Scientist: How does a small helical binder cover a site that mixes exposed backbone, hydrophobic patches and charges of both signs? The target is a retroviral-like aspartic protease family protein from a Phycisphaerae bacterium.

Target sequence: MGHIYADVTIRSAVGSKKAWTGRMLVDTGATDTFVPAGVLRKLGIKPVGRRGYEMADGTEHVLPFGVGVIEIHGEITGGSLVFAGEQDEPLLGVTVLESVGFWVDPRGERLIPRPPKLK

Starting 65-residue binder: NNMTLKELILLLFDIFAEVMKMFSDLAEKEGGKSAKEVNKAAHDFERPYAKIMTVLLKKYKKENQ

Predicted structure:
């Protein structure tokens, strides 16, 4: 799959002044969103629990996660943020993309808005 | 005595955090296949939560611009 990046802003809560803005690799193979732990700690995001993840080599890793506010290209949502290693590339997962109504264009290396669903 | 939009959003974040902690604690106790089922349930809960939070956060952002 080609590399697709999105500009993301993360805050610990609605209305918080402290924010992190950065480029995140869009990873449609990842359910969750992974952010270097130092970034989350600097924002004041505390772990609320842990989740297990199966790596490509079949090994399992247990990582802390917290909750926060996530903004992508002007769309905003809330959800889980996994405390990744300090040298790990930030990964933007499917749950957040679905929440804000974006999907990956398989023919291009970009995000596109999903068509609105009529009721 | 009605809740403001900001108070509702903060309350829903608190509830979400507590539910995710409960799922996390249960998964640690169960282990193995049961832990995977619990983690799947946690993700299934997160999806509708994120949809409602998107609606509320958009409303909050608009009111505070």
């Amino acid at each position: 799959m080609g590399h697709i990046y999105a500009d993301v802003t993360i805050r610990s809560a609605v209305g918080s002044k402290k924010a992190w803005t950065g480029r995140m690799l869009v990873d449609t193979g990842a359910t969750d969103t992974f952010v270097p732990a130092g970034v989350l700690r600097k924002l004041g995001i505390k772990p609320v629990g842990r989740r297990g993840y199966e790596m490509a080599d079949g090994t399992e890793h247990v990582l802390p996660f917290g909750v926060g506010v996530i903004e992508i290209h002007g769309e905003i949502t809330g959800g889980s943020l996994v405390f990744a290693g300090e040298q790990d590339e930030p990964l933007l997962g499917v749950t957040v993309l679905e929440s804000v109504g974006f999907w990956v264009d398989p023919r291009g290396e970009r995000l596109i808005p999903r068509p609105p669903k009529l009721k | 005595n009605n809740m403001t939009l900001k108070e509702l959003i903060l309350l829903l974040f608190d509830i979400f955090a507590e539910v995710m902690k409960m799922f996390s604690d249960l998964a640690e106790k169960e282990g193995g296949k049961s832990a995977k089922e619990v983690n799947k349930a946690a993700h299934d809960f997160e999806r509708p939560y994120a949809k409602i939070m998107t609606v509320l956060l958009k409303k909050y952002k608009k009111e505070n611009q």

Colleague: It lays two helices across the target's strands and the adjoining loops and helix. All structures and binding outcomes here are computed, not measured. Each trial mutates the parent sequence, the best binder so far, and is compared with it.

Scientist: Is Lys61 to Arg, on the second helix, a predicted upgrade or downgrade?

Colleague: Neither; a sideways move. Both side chains form a salt bridge with target Glu71. Arginine adds a hydrogen bond to the target's Gly74 backbone and rests against its Ile76, without evident benefit. Lysine stays.

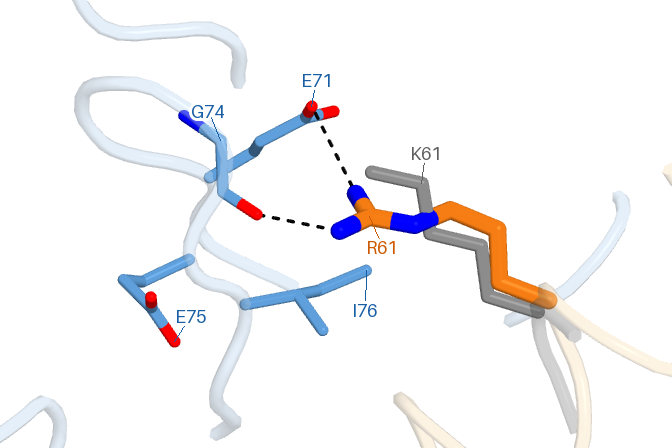
Lys61 to Arg near target Glu71, Gly74 and Ile76, with the old side chain gray, the new one orange and target residues blue. Only one of the repeated predictions is pictured each time, with dashes for its possible hydrogen bonds; some don't hold up in repeat predictions, and the text doesn't count them.

Scientist: With Leu10 to Trp, Met20 to Tyr and Thr54 to Gln, is the design expected to bind more or less avidly?

Colleague: Far less avidly, with no reliable placement on the target. In the parent, Leu10 touches target Val14, Met20 meets target Phe65, and Thr54 hydrogen-bonds to target Thr77 and the Ser99 backbone. All three replacements are larger, so crowding is plausible, but none can be singled out.

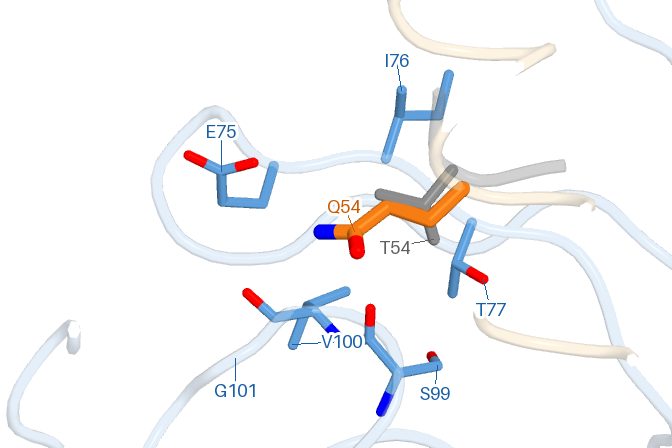
Thr54 to Gln near target Ile76, Thr77 and Ser99.

Scientist: Do Ala42 to Glu and Glu46 to Leu, on the second helix, improve predicted binding?

Colleague: No, they make it much worse, leaving the binding mode uncertain. Ala42 only grazes target Arg51, whereas Glu46 forms a salt bridge with it and hydrogen-bonds to target Ser80's side chain and backbone. Leucine can do neither, which may explain the loss.

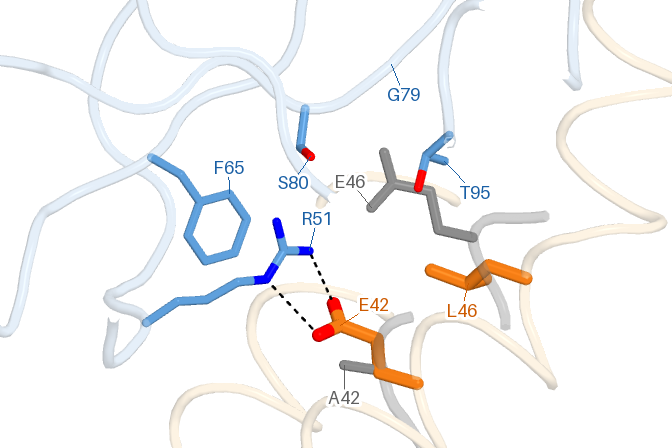
Glu46 to Leu and Ala42 to Glu near target Arg51, Ser80 and Thr95.

Scientist: Is Glu28 to Phe, on the first helix, an upgrade or a downgrade?

Colleague: Neither, in the prediction. A salt bridge with target Arg50 gives way to a ring lying against that arginine, so one interaction may substitute for the other. The parent is unchanged.

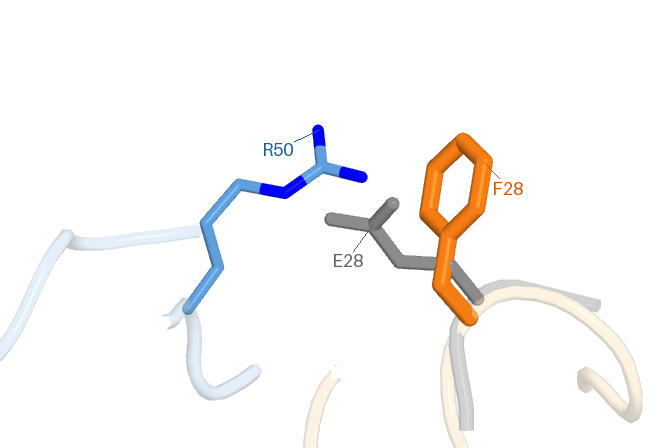
Glu28 to Phe beside target Arg50.

Scientist: Do Phe16 to Tyr, Glu46 to Lys and Ala50 to Val give more or less avid binding?

Colleague: Less avid, as modelled. Tyr16 retains the contacts with target Val67 and Gly79 and adds a hydrogen bond to Ser80. Lys46 pairs with target Asp32, but loses the Ser80 bonds and puts positive charge beside Arg51. Val50 lacks alanine's backbone hydrogen bond to target Thr77. Repulsion and lost bonds could both contribute.

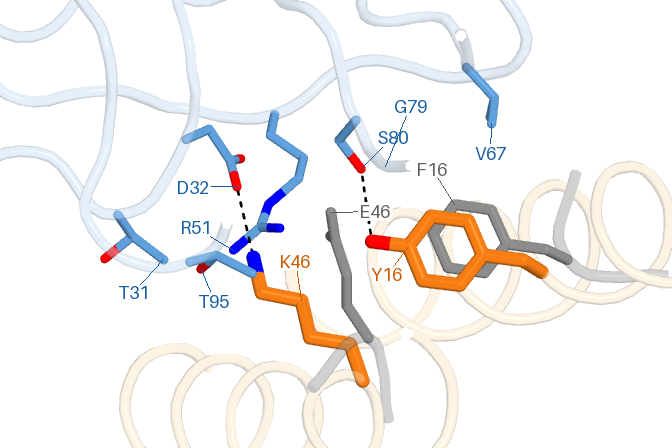
Glu46 to Lys and Phe16 to Tyr near target Asp32, Arg51, Val67 and Ser80.

Scientist: Do Arg47 to Met, Ala50 to Thr and Tyr60 to Phe, all on the second helix, improve binding?

Colleague: No, they are predicted to be roughly neutral, so none is kept. Met47 trades a salt bridge with target Glu98 for packing against it and Thr95. Thr50 keeps the backbone bond and adds one to target Ser99, while Phe60 still covers target Val14. Gains and losses may cancel.

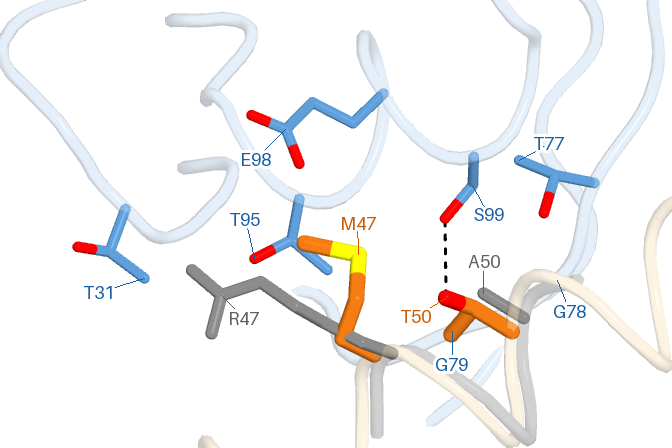
Ala50 to Thr and Arg47 to Met near target Thr77, Thr95, Glu98 and Ser99.

Scientist: Is Lys21 to Gln, on the first helix, an upgrade or a downgrade?

Colleague: A predicted downgrade. Lysine hardly reaches target Val48, while glutamine sits against it, and binder His43 gains a hydrogen bond to target Arg51. These contacts don't explain the decline.

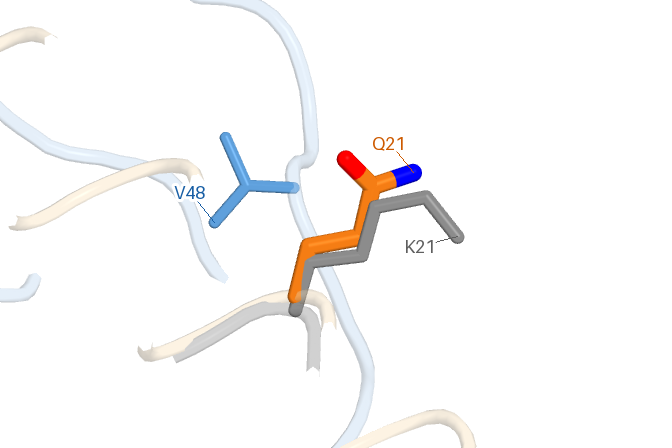
Lys21 to Gln beside target Val48.

Scientist: With Glu46 to Arg and Ala50 to Gln, is binding more or less avid?

Colleague: Far less avid in the prediction, with no trustworthy complex. Arginine would face target Arg51 where glutamate offers an opposite charge. That is a likely cause, though the glutamine's share is unknown.

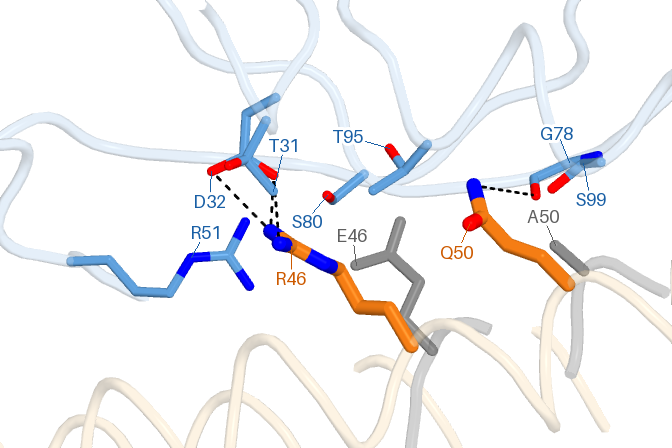
Glu46 to Arg and Ala50 to Gln near target Arg51, Ser80, Thr95 and Ser99.

Scientist: Do Arg47 to Gln and Thr54 to Leu improve predicted binding?

Colleague: No, they make it much worse, and the binder finds no dependable position. They remove the charge that pairs with target Glu98 and the hydroxyl near target Thr77 and Ser99. Since an earlier variant tolerates losing Arg47, suspicion falls more on the bulkier, nonpolar Leu54.

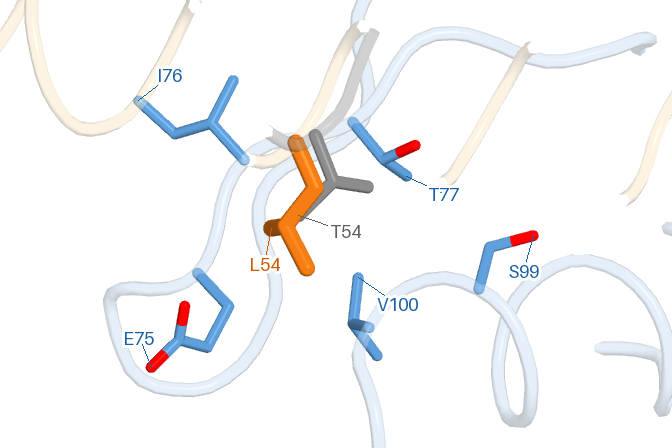
Thr54 to Leu near target Ile76, Thr77 and Ser99.

Scientist: Is Glu46 to Asp an upgrade or a downgrade?

Colleague: A sideways move, as computed. The shorter acid keeps the salt bridge to target Arg51 and a hydrogen bond to Ser80, though it loses the backbone bond and approaches the like-charged Asp32. Charge seems to matter more than length here. Glutamate stays.

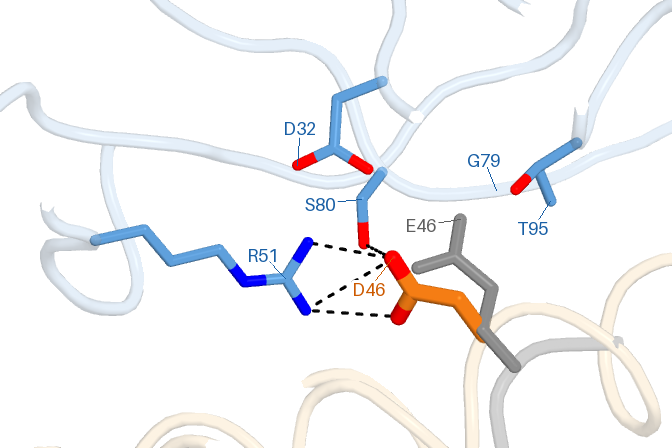
Glu46 to Asp near target Asp32, Arg51 and Ser80.

Scientist: Do Lys6 to Trp and Glu46 to His give more or less avid binding?

Colleague: The prediction is far less avid, with no credible docking arrangement. Lys6, on the first helix, only brushes target Val14. Histidine lacks the negative charge facing target Arg51, which fits the other losses involving position 46, although tryptophan may contribute.

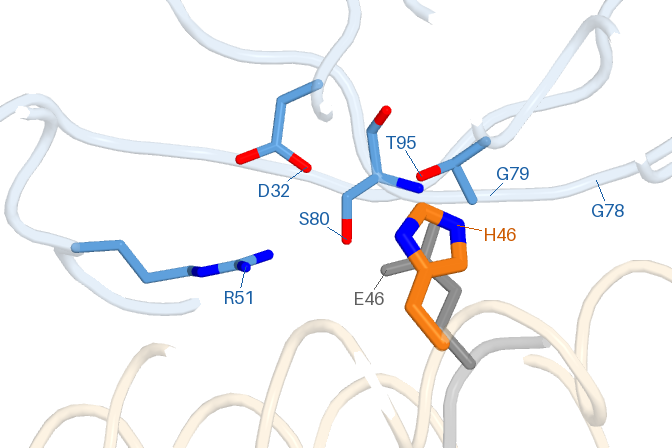
Glu46 to His near target Asp32, Arg51 and Ser80.

Scientist: Do Ala50 to Gln and Thr54 to Ser improve binding?

Colleague: Yes, by the prediction, and both enter the parent sequence. Gln50 keeps the backbone bond to target Thr77 and reaches Thr95 and Ser99. Ser54 replaces threonine's hydrogen bonds with one to the target's Ile76 backbone and nestles against Thr77. The mutations are a helical turn apart, so shrinking one residue may accommodate enlarging the other, but neither earns the credit alone.

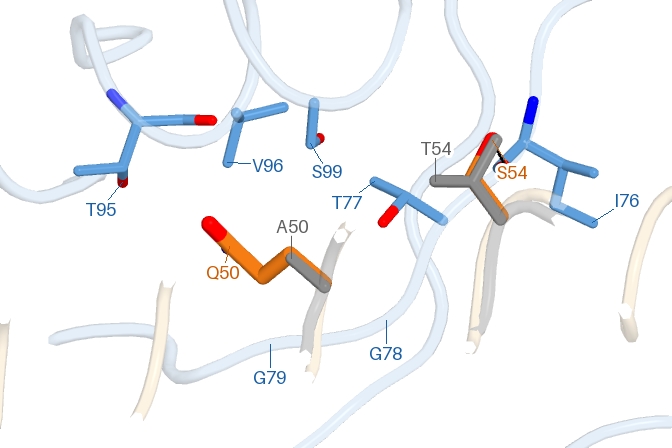
Ala50 to Gln and Thr54 to Ser near target Ile76, Thr77, Thr95 and Ser99.

Scientist: Are Met20 to Leu, Lys21 to Met and Glu28 to Asn, along the first helix, an upgrade or a downgrade?

Colleague: A large predicted downgrade. Leu20 still meets target Phe65 and Met21 settles against target Val48, but Asn28 gives up the salt bridge to target Arg50 without any lasting replacement. That may hurt, though changing Lys21 alone is also unfavorable.

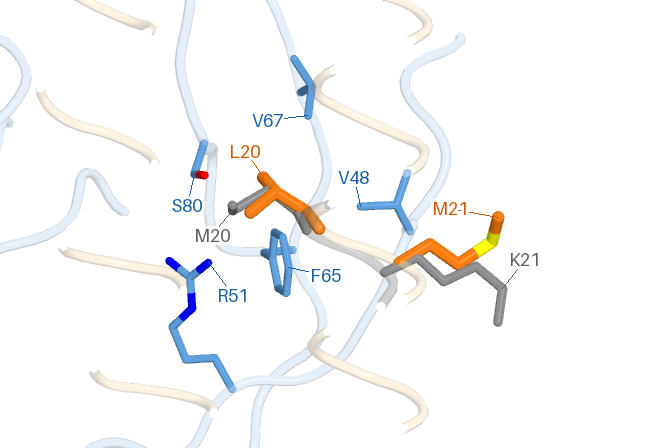
Met20 to Leu and Lys21 to Met near target Val48 and Phe65.

Scientist: With Ser24 to Ala, Asn39 to Gln and Tyr49 to Arg, is binding more or less avid?

Colleague: It is expected to be far less avid, and the binder's placement is unresolved. Ser24 fits against target Gly49 and Phe65 and hydrogen-bonds to the Arg50 backbone, a bond alanine's side chain cannot make. Binder Asn39 has no persistent contact, and Tyr49 skims target Val67, Gly78 and Gly79. Losing the serine hydroxyl or adding charge there could be responsible.

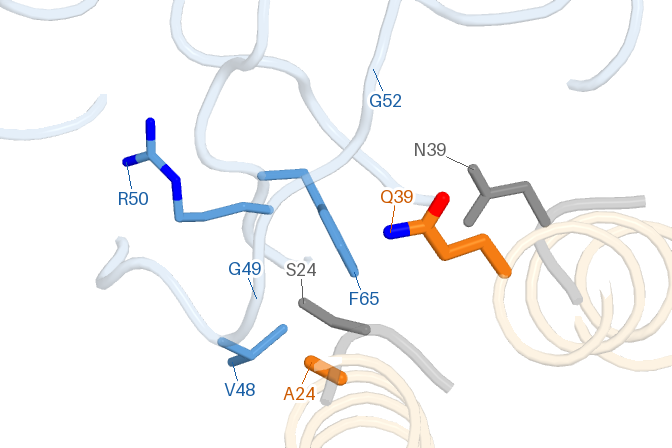
Ser24 to Ala and Asn39 to Gln, with target Gly49, Arg50 and Phe65.

Scientist: Does Phe13 to Gln, on the first helix, improve predicted binding?

Colleague: Yes, and it is carried forward. Phenylalanine lies against target Val67 and Gly68. Glutamine keeps the Val67 contact and hydrogen-bonds to the target's Ser12 backbone, while binder Ala17 now meets Val67 too. This spot beside a loop seems to suit a side chain that can both pack and bond.

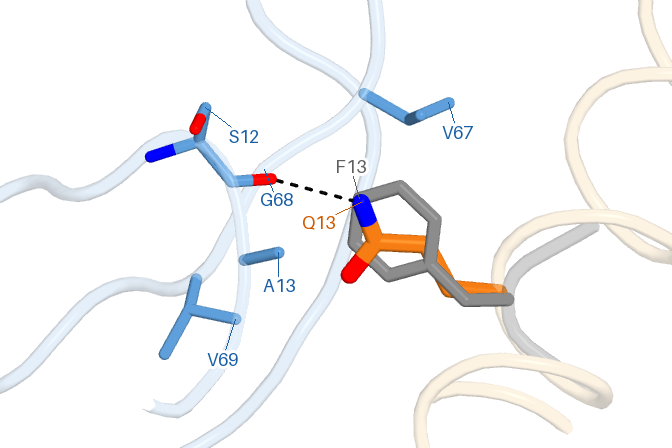
Phe13 to Gln near target Ser12, Val67 and Gly68.

Scientist: Are Met20 to Tyr, Ser24 to Lys and Glu46 to Gln an upgrade or a downgrade?

Colleague: A large downgrade, as modelled. Tyr20 touches target Val48 as well as Phe65, but Lys24 loses the bond to the target's Arg50 backbone. Gln46 hydrogen-bonds to target Asp32 in place of Arg51 and Ser80. Two polar anchors disappear together, probably outweighing the added packing.

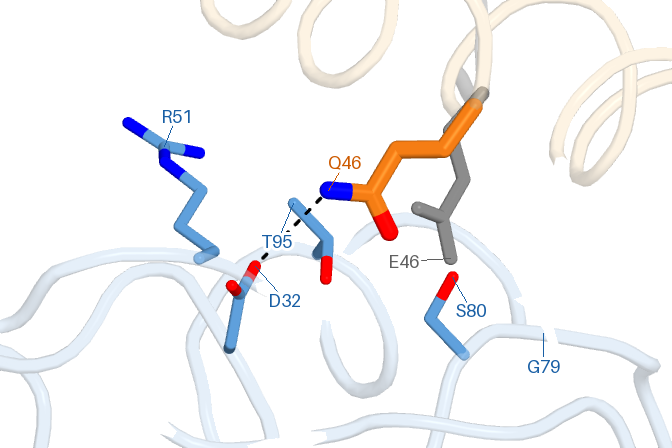
Glu46 to Gln near target Asp32, Arg51 and Ser80.

Scientist: Do Ala17 to Ile, Ala35 to Lys and His43 to Tyr give more or less avid binding?

Colleague: More avid in the prediction, and all are kept. Ile17 spans target Val48 and Val67, where alanine reaches only Val67. Tyr43 preserves histidine's hydrogen bond to target Asp32 and its packing with Asp32 and Arg51, adding Thr31. Position 35 has no steady contact either way. Fuller packing is a plausible reason, but the contributions aren't separated.

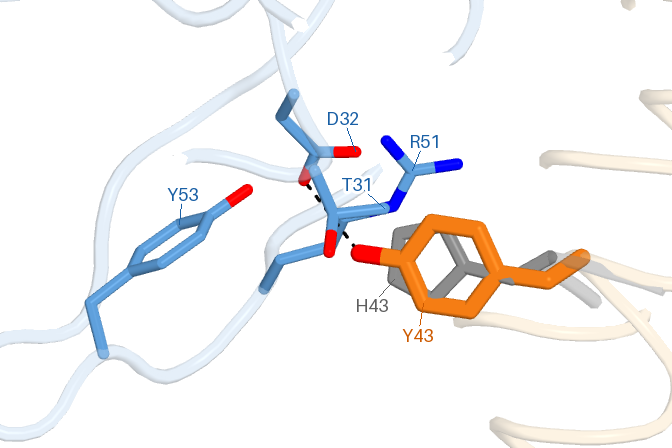
His43 to Tyr near target Thr31, Asp32 and Arg51.

Scientist: Which design is best overall?

Colleague: That one, with Gln13, Ile17, Lys35, Tyr43, Gln50 and Ser54. It is predicted to bind far better than the start, with a confidently modelled interface.

Final binder: NNMTLKELILLLQDIFIEVMKMFSDLAEKEGGKSKKEVNKAAYDFERPYQKIMSVLLKKYKKENQ

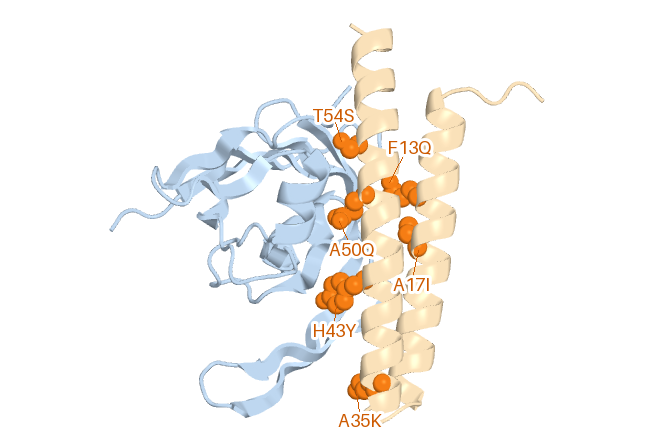
The final complex, with the target pale blue, the binder pale orange and side chains that differ from the start as orange spheres.

Scientist: So what does this target want from a binder?

Colleague: The predictions favor an acid at binder position 46, facing target Arg51 and Ser80, small hydroxyl side chains at 24 and 54 near exposed backbone, and glutamine at 13. The best design also has Gln50 against the target's helix and Tyr43 over its Asp32.

Hydrophobic binder residues 9, 10, 57 and 60 surround target Val14, while 16, 17 and 20 cover its Val48, Phe65 and Val67. Binder Lys58 and Lys61 pair with target Glu75 and Glu71, and either glutamate or phenylalanine at 28 suits target Arg50.

The predictions argue against glutamine at 21 and, less certainly because those mutations come in groups, against a neutral or positive residue at 46, extra bulk at 54 and replacing Ser24.